Side-chain edits in a minibinder against an M48 family metallopeptidase

The target was an M48 family metallopeptidase from Neisseria sp. 3986.

Target sequence: MKQLPYTLSDGLSITLLLSPRARKHIILRPNDTRSLRISHPPHLSPPALLRWLRANEPALRQALSRTPPPQERPSEIYYLGRKLPLHTHTAPDVHITGDAVYLPETDYQSRQTALIQHLYRQAEAVLLPQLNRHARTLDLYPASISLSRASTFWGVCRPSGIKLNWRLIGAPEWVSDYVCIHELCHLLHPNHSAQFWAEVTRHTPHRETAKAWLRRQGRFLFLPQPALNVTW

Starting binder sequence: MDDDFDSFFQPLDDFFDPLQRELFEELMREFQREFRRRVRKGYDSDRVFDRLMEEMDRAFNERKGEVRIPFPEDLQ

Modelled complex:
């Protein structure tokens, strides 16, 4: 990847990491606070690229502003709707009490991996039985149930079964109840019709409050972040 | 989005910023087109769904910070 120093109109110096792989777009990606990745058409000459950059400085600034802030190391996480402080301890395992989460005294990445693996096992032990209990109560039986690691949905229902996002282990029980009931109701009503919502409302009073909780607090369920290559 | 397609998800889009929401909507439209195309060709719908969901989630996470600007070909 070719590097190009570049100075914005206000004197800010940044580094451009160039890739000649785009076809009909110029694509800007944040790299860090002082650098951008730029994918551009391969036939675009260096002078034409520079003219484009000067003419499109607002897009450069927009892309720079999307750089994640320096990684904040959270001091607490949600577990079953409660914010629990994170502490270290000398034992090699993750331990969750009613008042705190205790992590091994290892490097930060190792602690995050251990935390995530533990929370995933807790999600298997808590969320999947919870979904099964609702399935029995509603007399609606999906072909299978499992967890999802995706970052684009809380739950999904398809003919082969229901998947729940493991991060719901951080949500209050009544929020996870809503998600379970929502997905089970898709076994009766495959779209979000009035009949679908009437069915959900018959089984939980929490539709609006659960949606509001996820809107306000759902981003915090993503604070534990897996390493790119973590084995679960 | 189509009613059948929307029924498969509770998406996280309530806290996406406007560019993330645009990307998510773009990826969902691509998902829907590919899902219908492959199912019409006789591929198993559950396997197609799972594969496209993984592709969509990977693409979202790889691209959620990007800014895309069309480049007019006639100015080259």
């Amino acid at each position: 990847m070719k590097q190009l120093p570049y100075t914005l109109s206000d004197g800010l110096s940044i580094t451009l990491l160039l890739s000649p792989r785009a076809r009909k777009h110029i694509i800007l990606r944040p790299n860090d606070t002082r650098s951008l990745r730029i994918s551009h058409p391969p036939h675009l000459s260096p002078p034409a690229l520079l003219r484009w950059l000067r003419a499109n400085e607002p897009a450069l600034r927009q892309a720079l502003s999307r750089t994640p802030p320096p990684q904040e190391r959270p001091s607490e996480i949600y577990y079953l709707g409660r914010k629990l402080p994170l502490h270290t301890h000398t034992a090699p395992d993750v331990h969750i009490t009613g008042d705190a989460v205790y992590l091994p005294e290892t490097d930060y990445q190792s602690r995050q991996t251990a935390l995530i693996q533990h929370l995933y096992r807790q999600a298997e032990a808590v969320l999947l039985p919870q979904l099964n209990r609702h399935a029995r109560t509603l007399d609606l039986y999906p072909a299978s149930i499992s967890l999802s690691r995706a970052s684009t949905f809380w739950g999904v229902c398809r003919p082969s079964g229901i998947k729940l996002n493991w991060r719901l282990i951080g949500a209050p029980e009544w929020v996870s109840d809503y998600v379970c009931i929502h997905e089970l109701c898709h076994l009766l009503h495959p779209n979000h019709s009035a009949q679908f919502w009437a069915e959900v409302t018959r089984h939980t009073p929490h539709r609006e409050t659960a949606k509001a909780w996820l809107r306000r607090q759902g981003r915090f369920l993503f604070l534990p972040q897996p390493a790119l290559n973590v084995t679960w | 989005m189509d009613d059948d397609f929307d029924s498969f998800f509770q998406p996280l889009d309530d806290f996406f910023d406007p560019l993330q929401r645009e990307l998510f909507e773009e990826l969902m439209r691509e998902f829907q087109r590919e899902f219908r195309r492959r199912v019409r060709k006789g591929y198993d719908s559950d396997r197609v769904f799972d594969r496209l969901m993984e592709e969509m989630d990977r693409a979202f996470n790889e691209r959620k910070g990007e800014v895309r600007i069309p480049f007019p070909e006639d100015l080259q």

All structures and binding outcomes described here were computed predictions, not measurements.

1. The first variant introduced p.Phe60Gln and p.Phe71Asn into the starting binder, the initial baseline. Phe60 had rested on target Thr152, while Phe71 lay against target His25, Ile26, Pro41, Leu44 and Trp52. Predicted affinity decreased, and the edits were dropped. The variant could not be placed reliably on the target. Polar amides probably replaced the nonpolar rings poorly, although neither edit was tested alone.

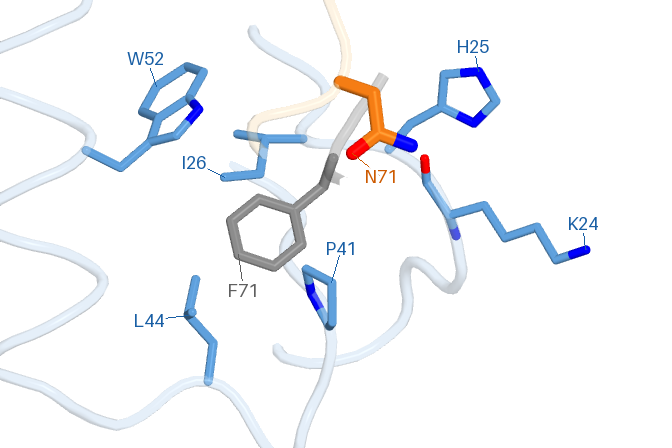
The p.Phe71Asn edit overlaid on the earlier pose, with the old side chain gray, the new one orange, and target residues including Ile26, Leu44 and Trp52 blue. Each close-up shows one of several predicted models, with close polar atoms joined by dashes; some don't hold up in repeat predictions, and the text doesn't count them.

2. The next variant paired p.Pro11Thr, in the binder's first strand, with the loop edit p.Glu66Asp. Pro11 had only grazed target Thr152 to Trp154; Glu66 touched target Ile27 and formed a salt bridge with Arg29. Predicted affinity increased, making this the baseline. Thr11 packed against target Trp154 and Leu214, and the shorter Asp66 preserved the glutamate's contacts. Some packing was lost elsewhere, and the source of the gain remained uncertain.

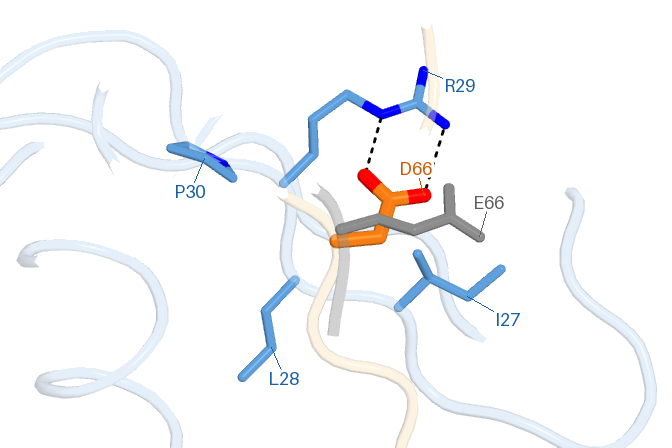
The p.Glu66Asp edit beside target Ile27 and Arg29.

3. The edits p.Ser7Ala, p.Phe8Trp, p.Phe49Met and p.Gly65Thr came together. On the target, Ser7 had brushed His192, Phe8 had lain among Trp154, Val179, His182 and Glu183, Phe49 had covered Val156 and Arg158, and the Gly65 backbone had hydrogen-bonded to Arg66. Predicted affinity was essentially unchanged, so the baseline stood. Ala7 reached target His186 and Asn191 and Thr65 reached Pro30, while Trp8 lay at target Cys157 and Pro159 and Met49 lost Val156. Gains and losses may have cancelled.

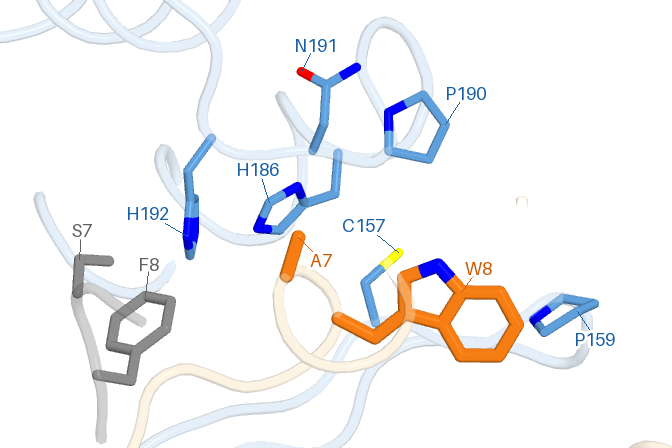
The p.Phe8Trp and p.Ser7Ala edits near target Cys157, Pro159 and His192, with the old binder overlaid on the new pose.

4. In the binder's third helix, p.Arg63Tyr replaced a residue that scarcely met target Arg29. A large decrease in predicted affinity followed, and the edit was rejected. No dependable pose emerged. Removing a positive charge near another might have seemed helpful, and the contacts did not explain the loss.

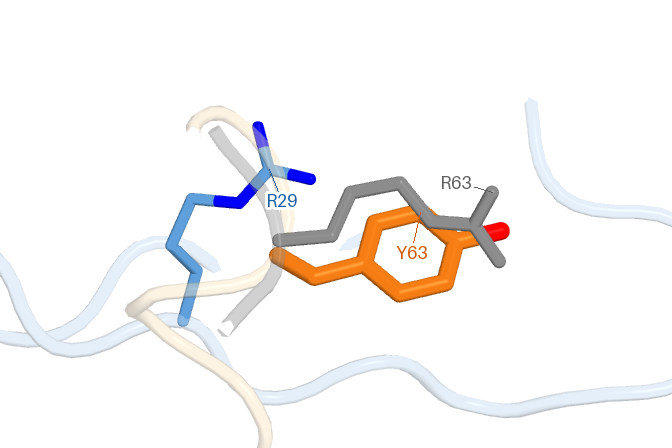
The p.Arg63Tyr edit near target Arg29, overlaid on the earlier pose.

5. Two leucines changed through p.Leu12Tyr and p.Leu19Asp. Leu12, in a loop, had nestled among target Thr152, Phe153, Trp154 and Phe222, while Leu19, in the second helix, leaned on target Arg66. The pair decreased predicted affinity and was discarded. Asp19 gained a salt bridge to target Arg66 and a hydrogen bond to Gln62, but Tyr12 merely skimmed Thr152, suggesting that its ring fitted the leucine's site poorly.

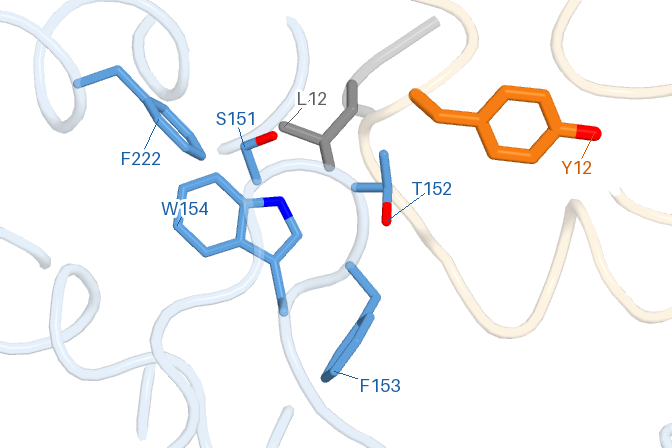
The p.Leu12Tyr edit with target Thr152, Phe153, Trp154 and Phe222.

6. The edit p.Asp4Glu lengthened an acid in the first helix that had lightly touched target Pro190 and Asn191. Predicted affinity stayed about level, and the baseline was retained. Glu4 found no lasting partner, consistent with a peripheral position that tolerated either acid.

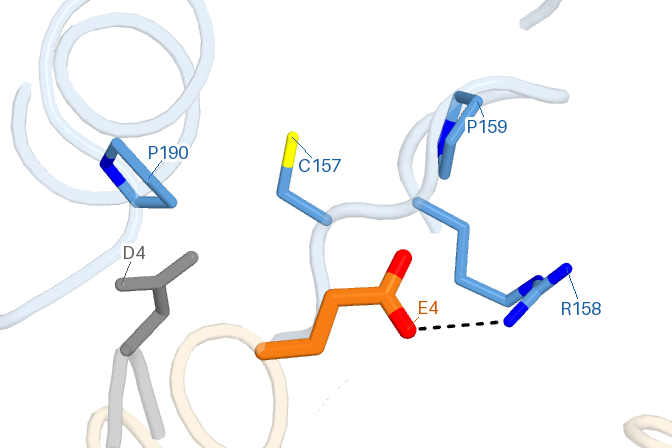
The p.Asp4Glu edit with target Arg158 and Pro190, the old binder overlaid on the new pose.

7. In the first strand, p.Gln10Phe replaced a glutamine that lacked persistent target contact in the baseline. Predicted affinity increased, and the edit was carried forward. Phe10 formed backbone hydrogen bonds with target Trp154 and Gly155 and packed against both, as well as Tyr178, Val179, His182 and Leu214. Burying a ring in this largely aromatic and aliphatic pocket probably anchored the strand.

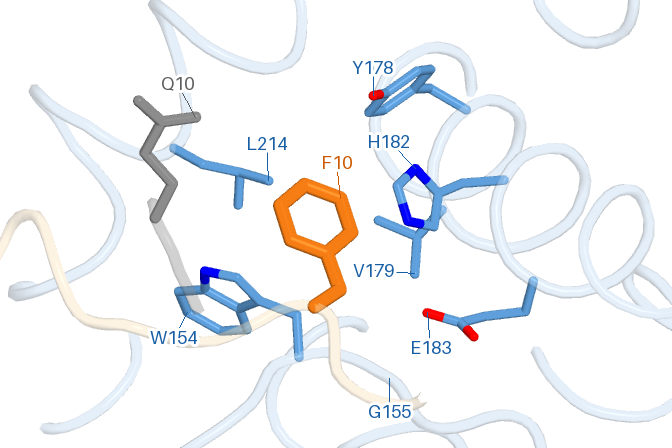
The p.Gln10Phe edit among target Trp154, Tyr178, Val179 and His182, with the old binder overlaid on the new pose.

8. The edit p.Ser45Ala removed a hydroxyl from a third-helix residue with no stable target partner. It made no appreciable difference to predicted affinity and was not kept. Ala45 was equally unengaged, so the interface presumably had little to gain or lose.

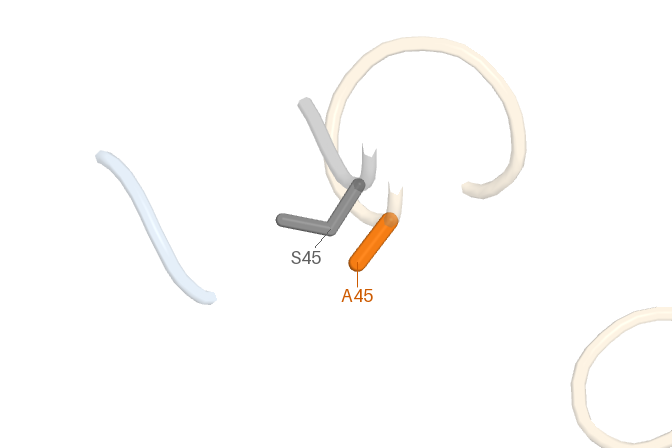
The p.Ser45Ala edit, with no target residue near enough to draw.

9. This variant combined p.Asp4Gln, p.Phe10Leu, p.Arg63Trp and p.Ile69Tyr. Asp4 had grazed target Asn191, Phe10 had filled its pocket, and Arg63 had sat near the like-charged target Arg29. Ile69, in the second strand, had paired with the target Ile26 backbone and touched Trp52 and Ala59. Predicted affinity decreased sharply, and all were rejected. The pose shifted: Leu10 lost packing with target Gly155 and Leu214, Tyr69 retained only Trp52, and Trp63 hydrogen-bonded to the Leu28 backbone. Disturbed strand pairing, a less filled pocket or another aromatic at binder position 63 could each have contributed.

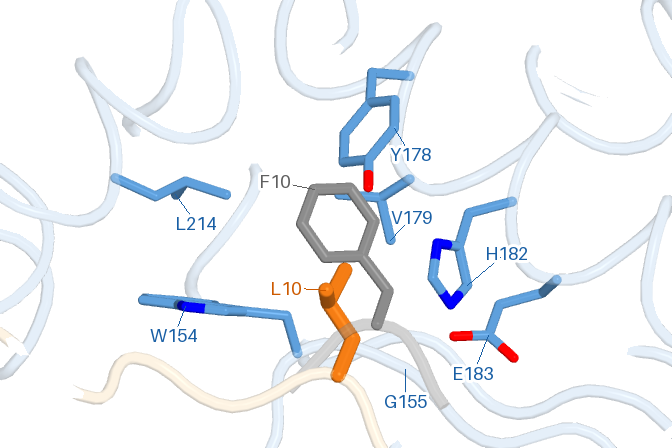
The p.Phe10Leu edit among target Trp154, Tyr178, His182 and Leu214.

10. Here p.Asp4Glu was joined by p.Phe15Gln. Asp4 had made glancing contact with target Asn191, and the loop residue Phe15 had lain across target Trp154, Arg215, Gly218 and Arg219. With an increase in predicted affinity, the variant became the baseline. Gln15 hydrogen-bonded to the target Leu214 backbone, while Glu4 only brushed Pro190. Since p.Asp4Glu alone had been neutral on an earlier baseline, glutamine was the likelier contributor, perhaps because an amide suited this arginine-lined surface.

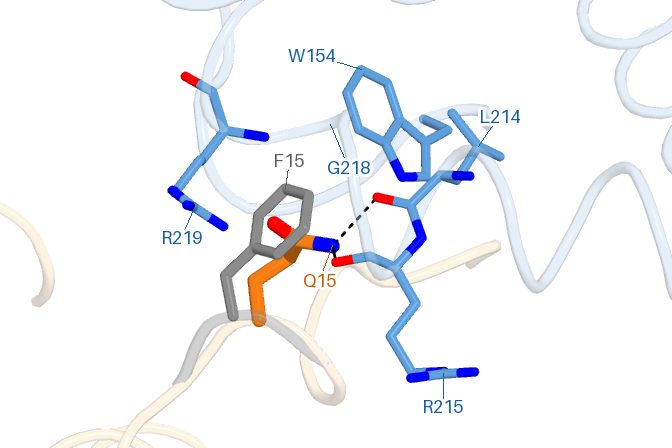
The p.Phe15Gln edit beside target Leu214, Arg215 and Arg219.

11. Both binder strands were edited by p.Phe9Ser and p.Ile69Trp. Phe9 had contacted target Phe153 and Val156, and Ile69 target Ile26, Trp52 and Ala59. Predicted affinity decreased, leaving the baseline in place. Trp69 kept the isoleucine's partners, whereas Ser9 lost target Val156. Reduced nonpolar coverage was a plausible cause, though a cost from the bulkier tryptophan could not be excluded.

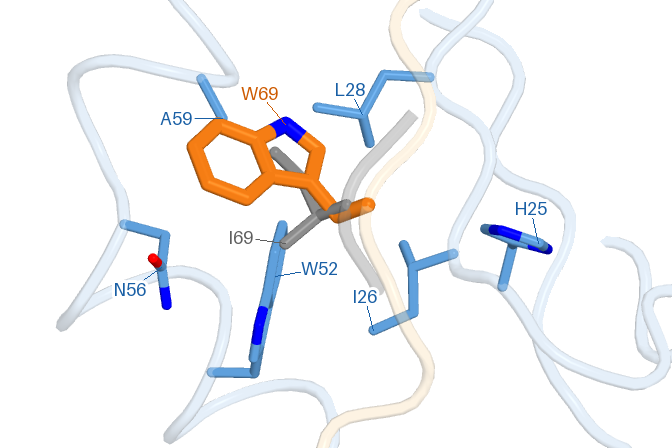
The p.Ile69Trp edit with target Ile26, Trp52 and Ala59.

12. The next variant carried p.Leu12Phe, p.Leu19Phe, p.Ser45Gly and p.Met53His. On the target, Leu12 had occupied its site with a backbone hydrogen bond to Thr152, Leu19 had touched Arg66, Ser45 now hydrogen-bonded to Arg158, and Met53 had met Phe153 and Lys163. The decrease in predicted affinity was large, and none was retained. Phe12 lost the backbone bond, Phe19 hardly reached target Arg66, Gly45 had no regular partner, and His53 kept only target Phe153. Crowding at binder position 12 and glycine's tendency to weaken helices were possible causes.

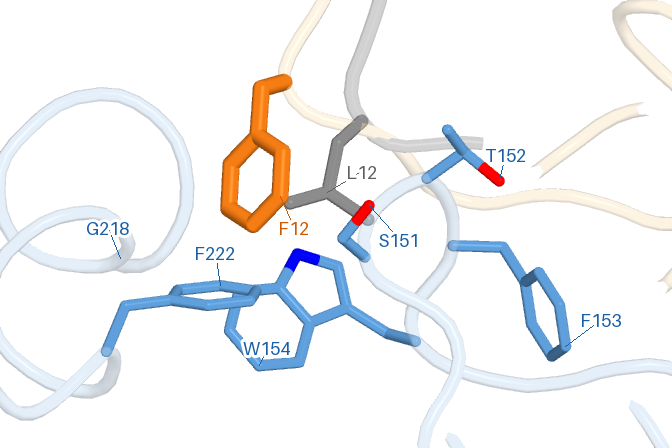
The p.Leu12Phe edit near target Ser151, Thr152, Trp154 and Phe222.

13. The edits p.Leu19Gln and p.Phe49Tyr added polar groups where Leu19 had rested on target Arg66 and Phe49 on target Val156 and Arg158. They decreased predicted affinity and were set aside. Gln19 made only marginal contact with target Arg66, and Tyr49 kept Arg158 but lost Val156. One or both positions apparently preferred nonpolar packing.

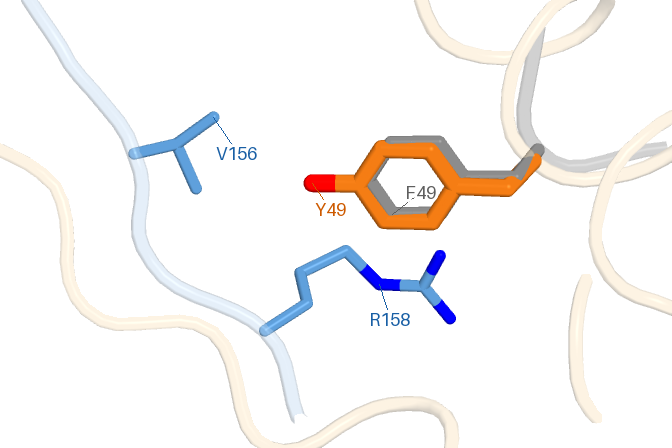
The p.Phe49Tyr edit beside target Val156 and Arg158, with the old binder overlaid on the new pose.

14. The single edit p.Gln15Tyr replaced the glutamine that hydrogen-bonded to the target Leu214 backbone. Predicted affinity decreased, so Gln15 stayed. Tyr15 kept that bond and added packing against target Trp154, Arg215 and Gly218. Contacts alone did not explain the result, but together with variant 10 it suggested that aromatic rings were disfavored here.

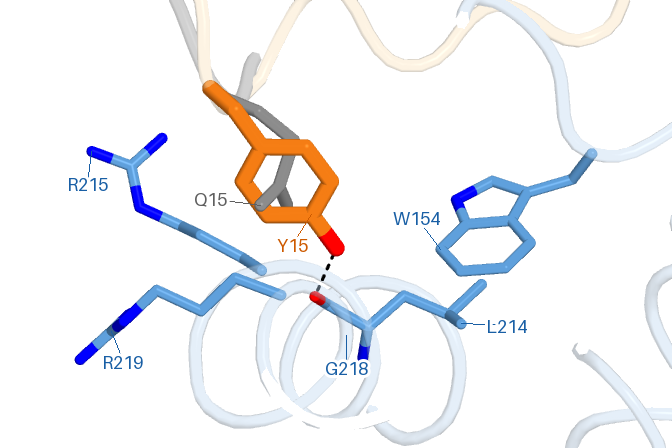
The p.Gln15Tyr edit with target Trp154, Leu214, Arg215 and Gly218.

15. In the third helix, p.Asp57Glu accompanied p.Phe60Tyr. Asp57 had hydrogen-bonded to the backbones and side chains of target Ser151 and Thr152, and Phe60 had touched Thr152. The outcome was a decrease in predicted affinity, and neither edit was adopted. Both new residues preserved these interactions, although binder Phe49 lost target Val156. The cause was unclear; a longer acid may have made the same bonds with more strain.

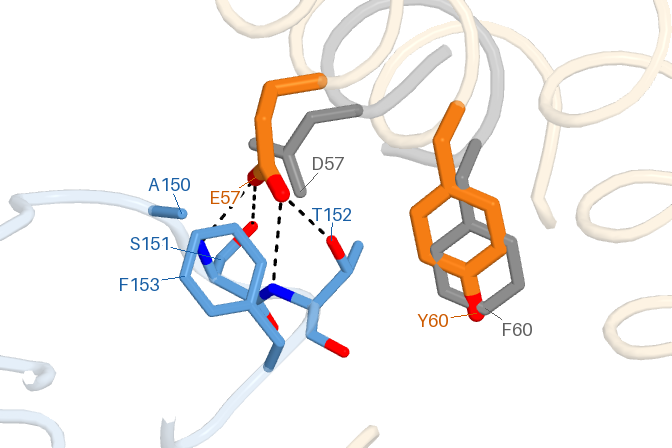
The p.Asp57Glu and p.Phe60Tyr edits beside target Ala150 to Phe153.

16. This variant brought together p.Thr11Pro, p.Leu12Val, p.Asp46Glu and p.Asp50Glu. Thr11 by now only skirted target Thr152 to Trp154, where Leu12 packed. Asp46 had engaged target Arg158 and Ser160, and Asp50 had scarcely reached target Lys163. Predicted affinity increased, and all four entered the baseline. The restored Pro11 remained peripheral, and Val12 kept the leucine's contacts. Glu46 retained the salt bridge while packing along target Arg158 to Ser160, and Glu50 formed a salt bridge with target Lys163. The glutamates' longer reach plausibly helped, although no edit was isolated.

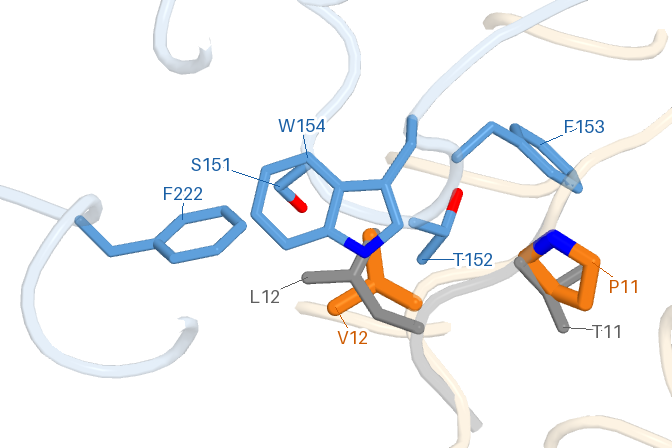
The p.Leu12Val and p.Thr11Pro edits with target Thr152, Phe153, Trp154 and Phe222.

17. In the first helix, p.Asp6Pro replaced a residue in faint contact with target His192. Predicted affinity decreased, and the edit was dropped. Pro6 made no sustained contact, binder Asp3 lost target Asn191 and His192, and binder Ser7 lost its packing against Pro190. Proline, which lacks a backbone amide hydrogen, probably distorted the helix that positioned these neighbors.

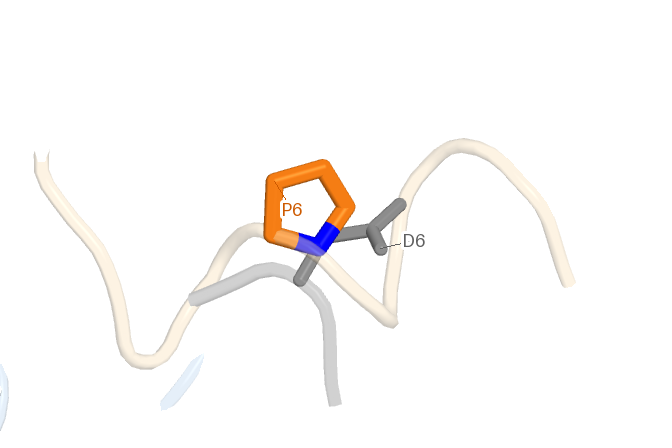
The p.Asp6Pro edit, with no target residue within drawing distance.

18. The edits p.Ser7Thr and p.Asp66Gln were made together. Ser7 had hydrogen-bonded with target His186, Pro190 and Asn191, and Asp66 had formed a salt bridge with target Arg29. The baseline was kept, because predicted affinity decreased. Thr7 contacted target Arg158 instead, and neutral Gln66 retained its packing without the salt bridge. Either loss of polar contacts could have been responsible.

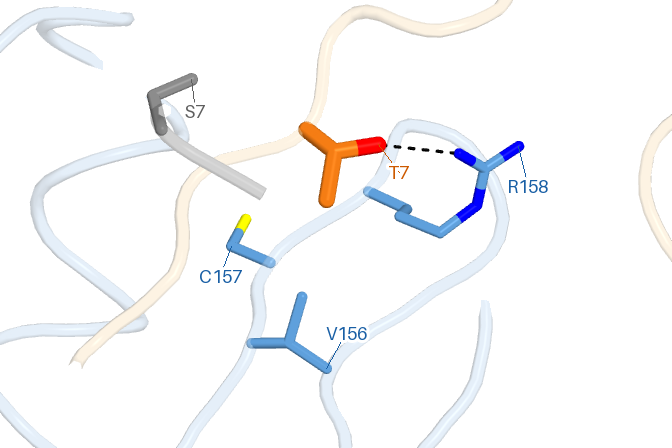
The p.Ser7Thr edit near target Val156 to Arg158, with the old binder overlaid on the new pose.

Variant 16 was the best overall, with a large increase in predicted affinity over the start. Its net edits were p.Asp4Glu, p.Gln10Phe, p.Leu12Val, p.Phe15Gln, p.Asp46Glu, p.Asp50Glu and p.Glu66Asp.

Final binder sequence: MDDEFDSFFFPVDDQFDPLQRELFEELMREFQREFRRRVRKGYDSERVFERLMEEMDRAFNERKGDVRIPFPEDLQ

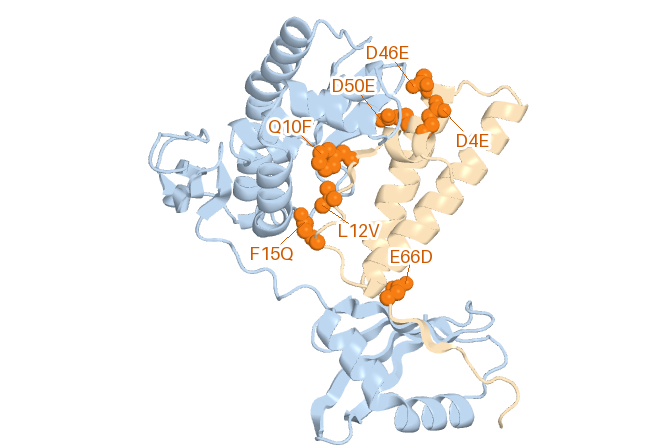
The whole final complex, with the target pale blue, the binder pale orange and side chains differing from the start as orange spheres.

The predictions favored a binder that paired its backbone with two target strands and placed nonpolar side chains alongside them. Binder Phe10 filled the pocket of target Trp154, Tyr178, Val179 and His182, and an aliphatic valine or leucine suited position 12. At the other strand, binder Val67 and Ile69 paired with target Leu28 and Ile26, while Phe71 covered the patch around target Trp52.

Around these anchors, the predictions favored acids at binder positions 46, 50 and 66, facing target Arg158, Lys163 and Arg29 respectively. The preferred designs also kept binder Asp57 at target Ser151 and Thr152, Ser7 near target Pro190, a polar Gln15, and nonpolar residues at positions 9, 19, 49 and 60.

Single edits argued against tyrosine at binder positions 15 and 63 and proline at position 6. Combined edits argued, less certainly, against aromatic rings at positions 12 and 69 and against polar replacements for the nonpolar anchors. Added contacts did not by themselves ensure higher predicted affinity.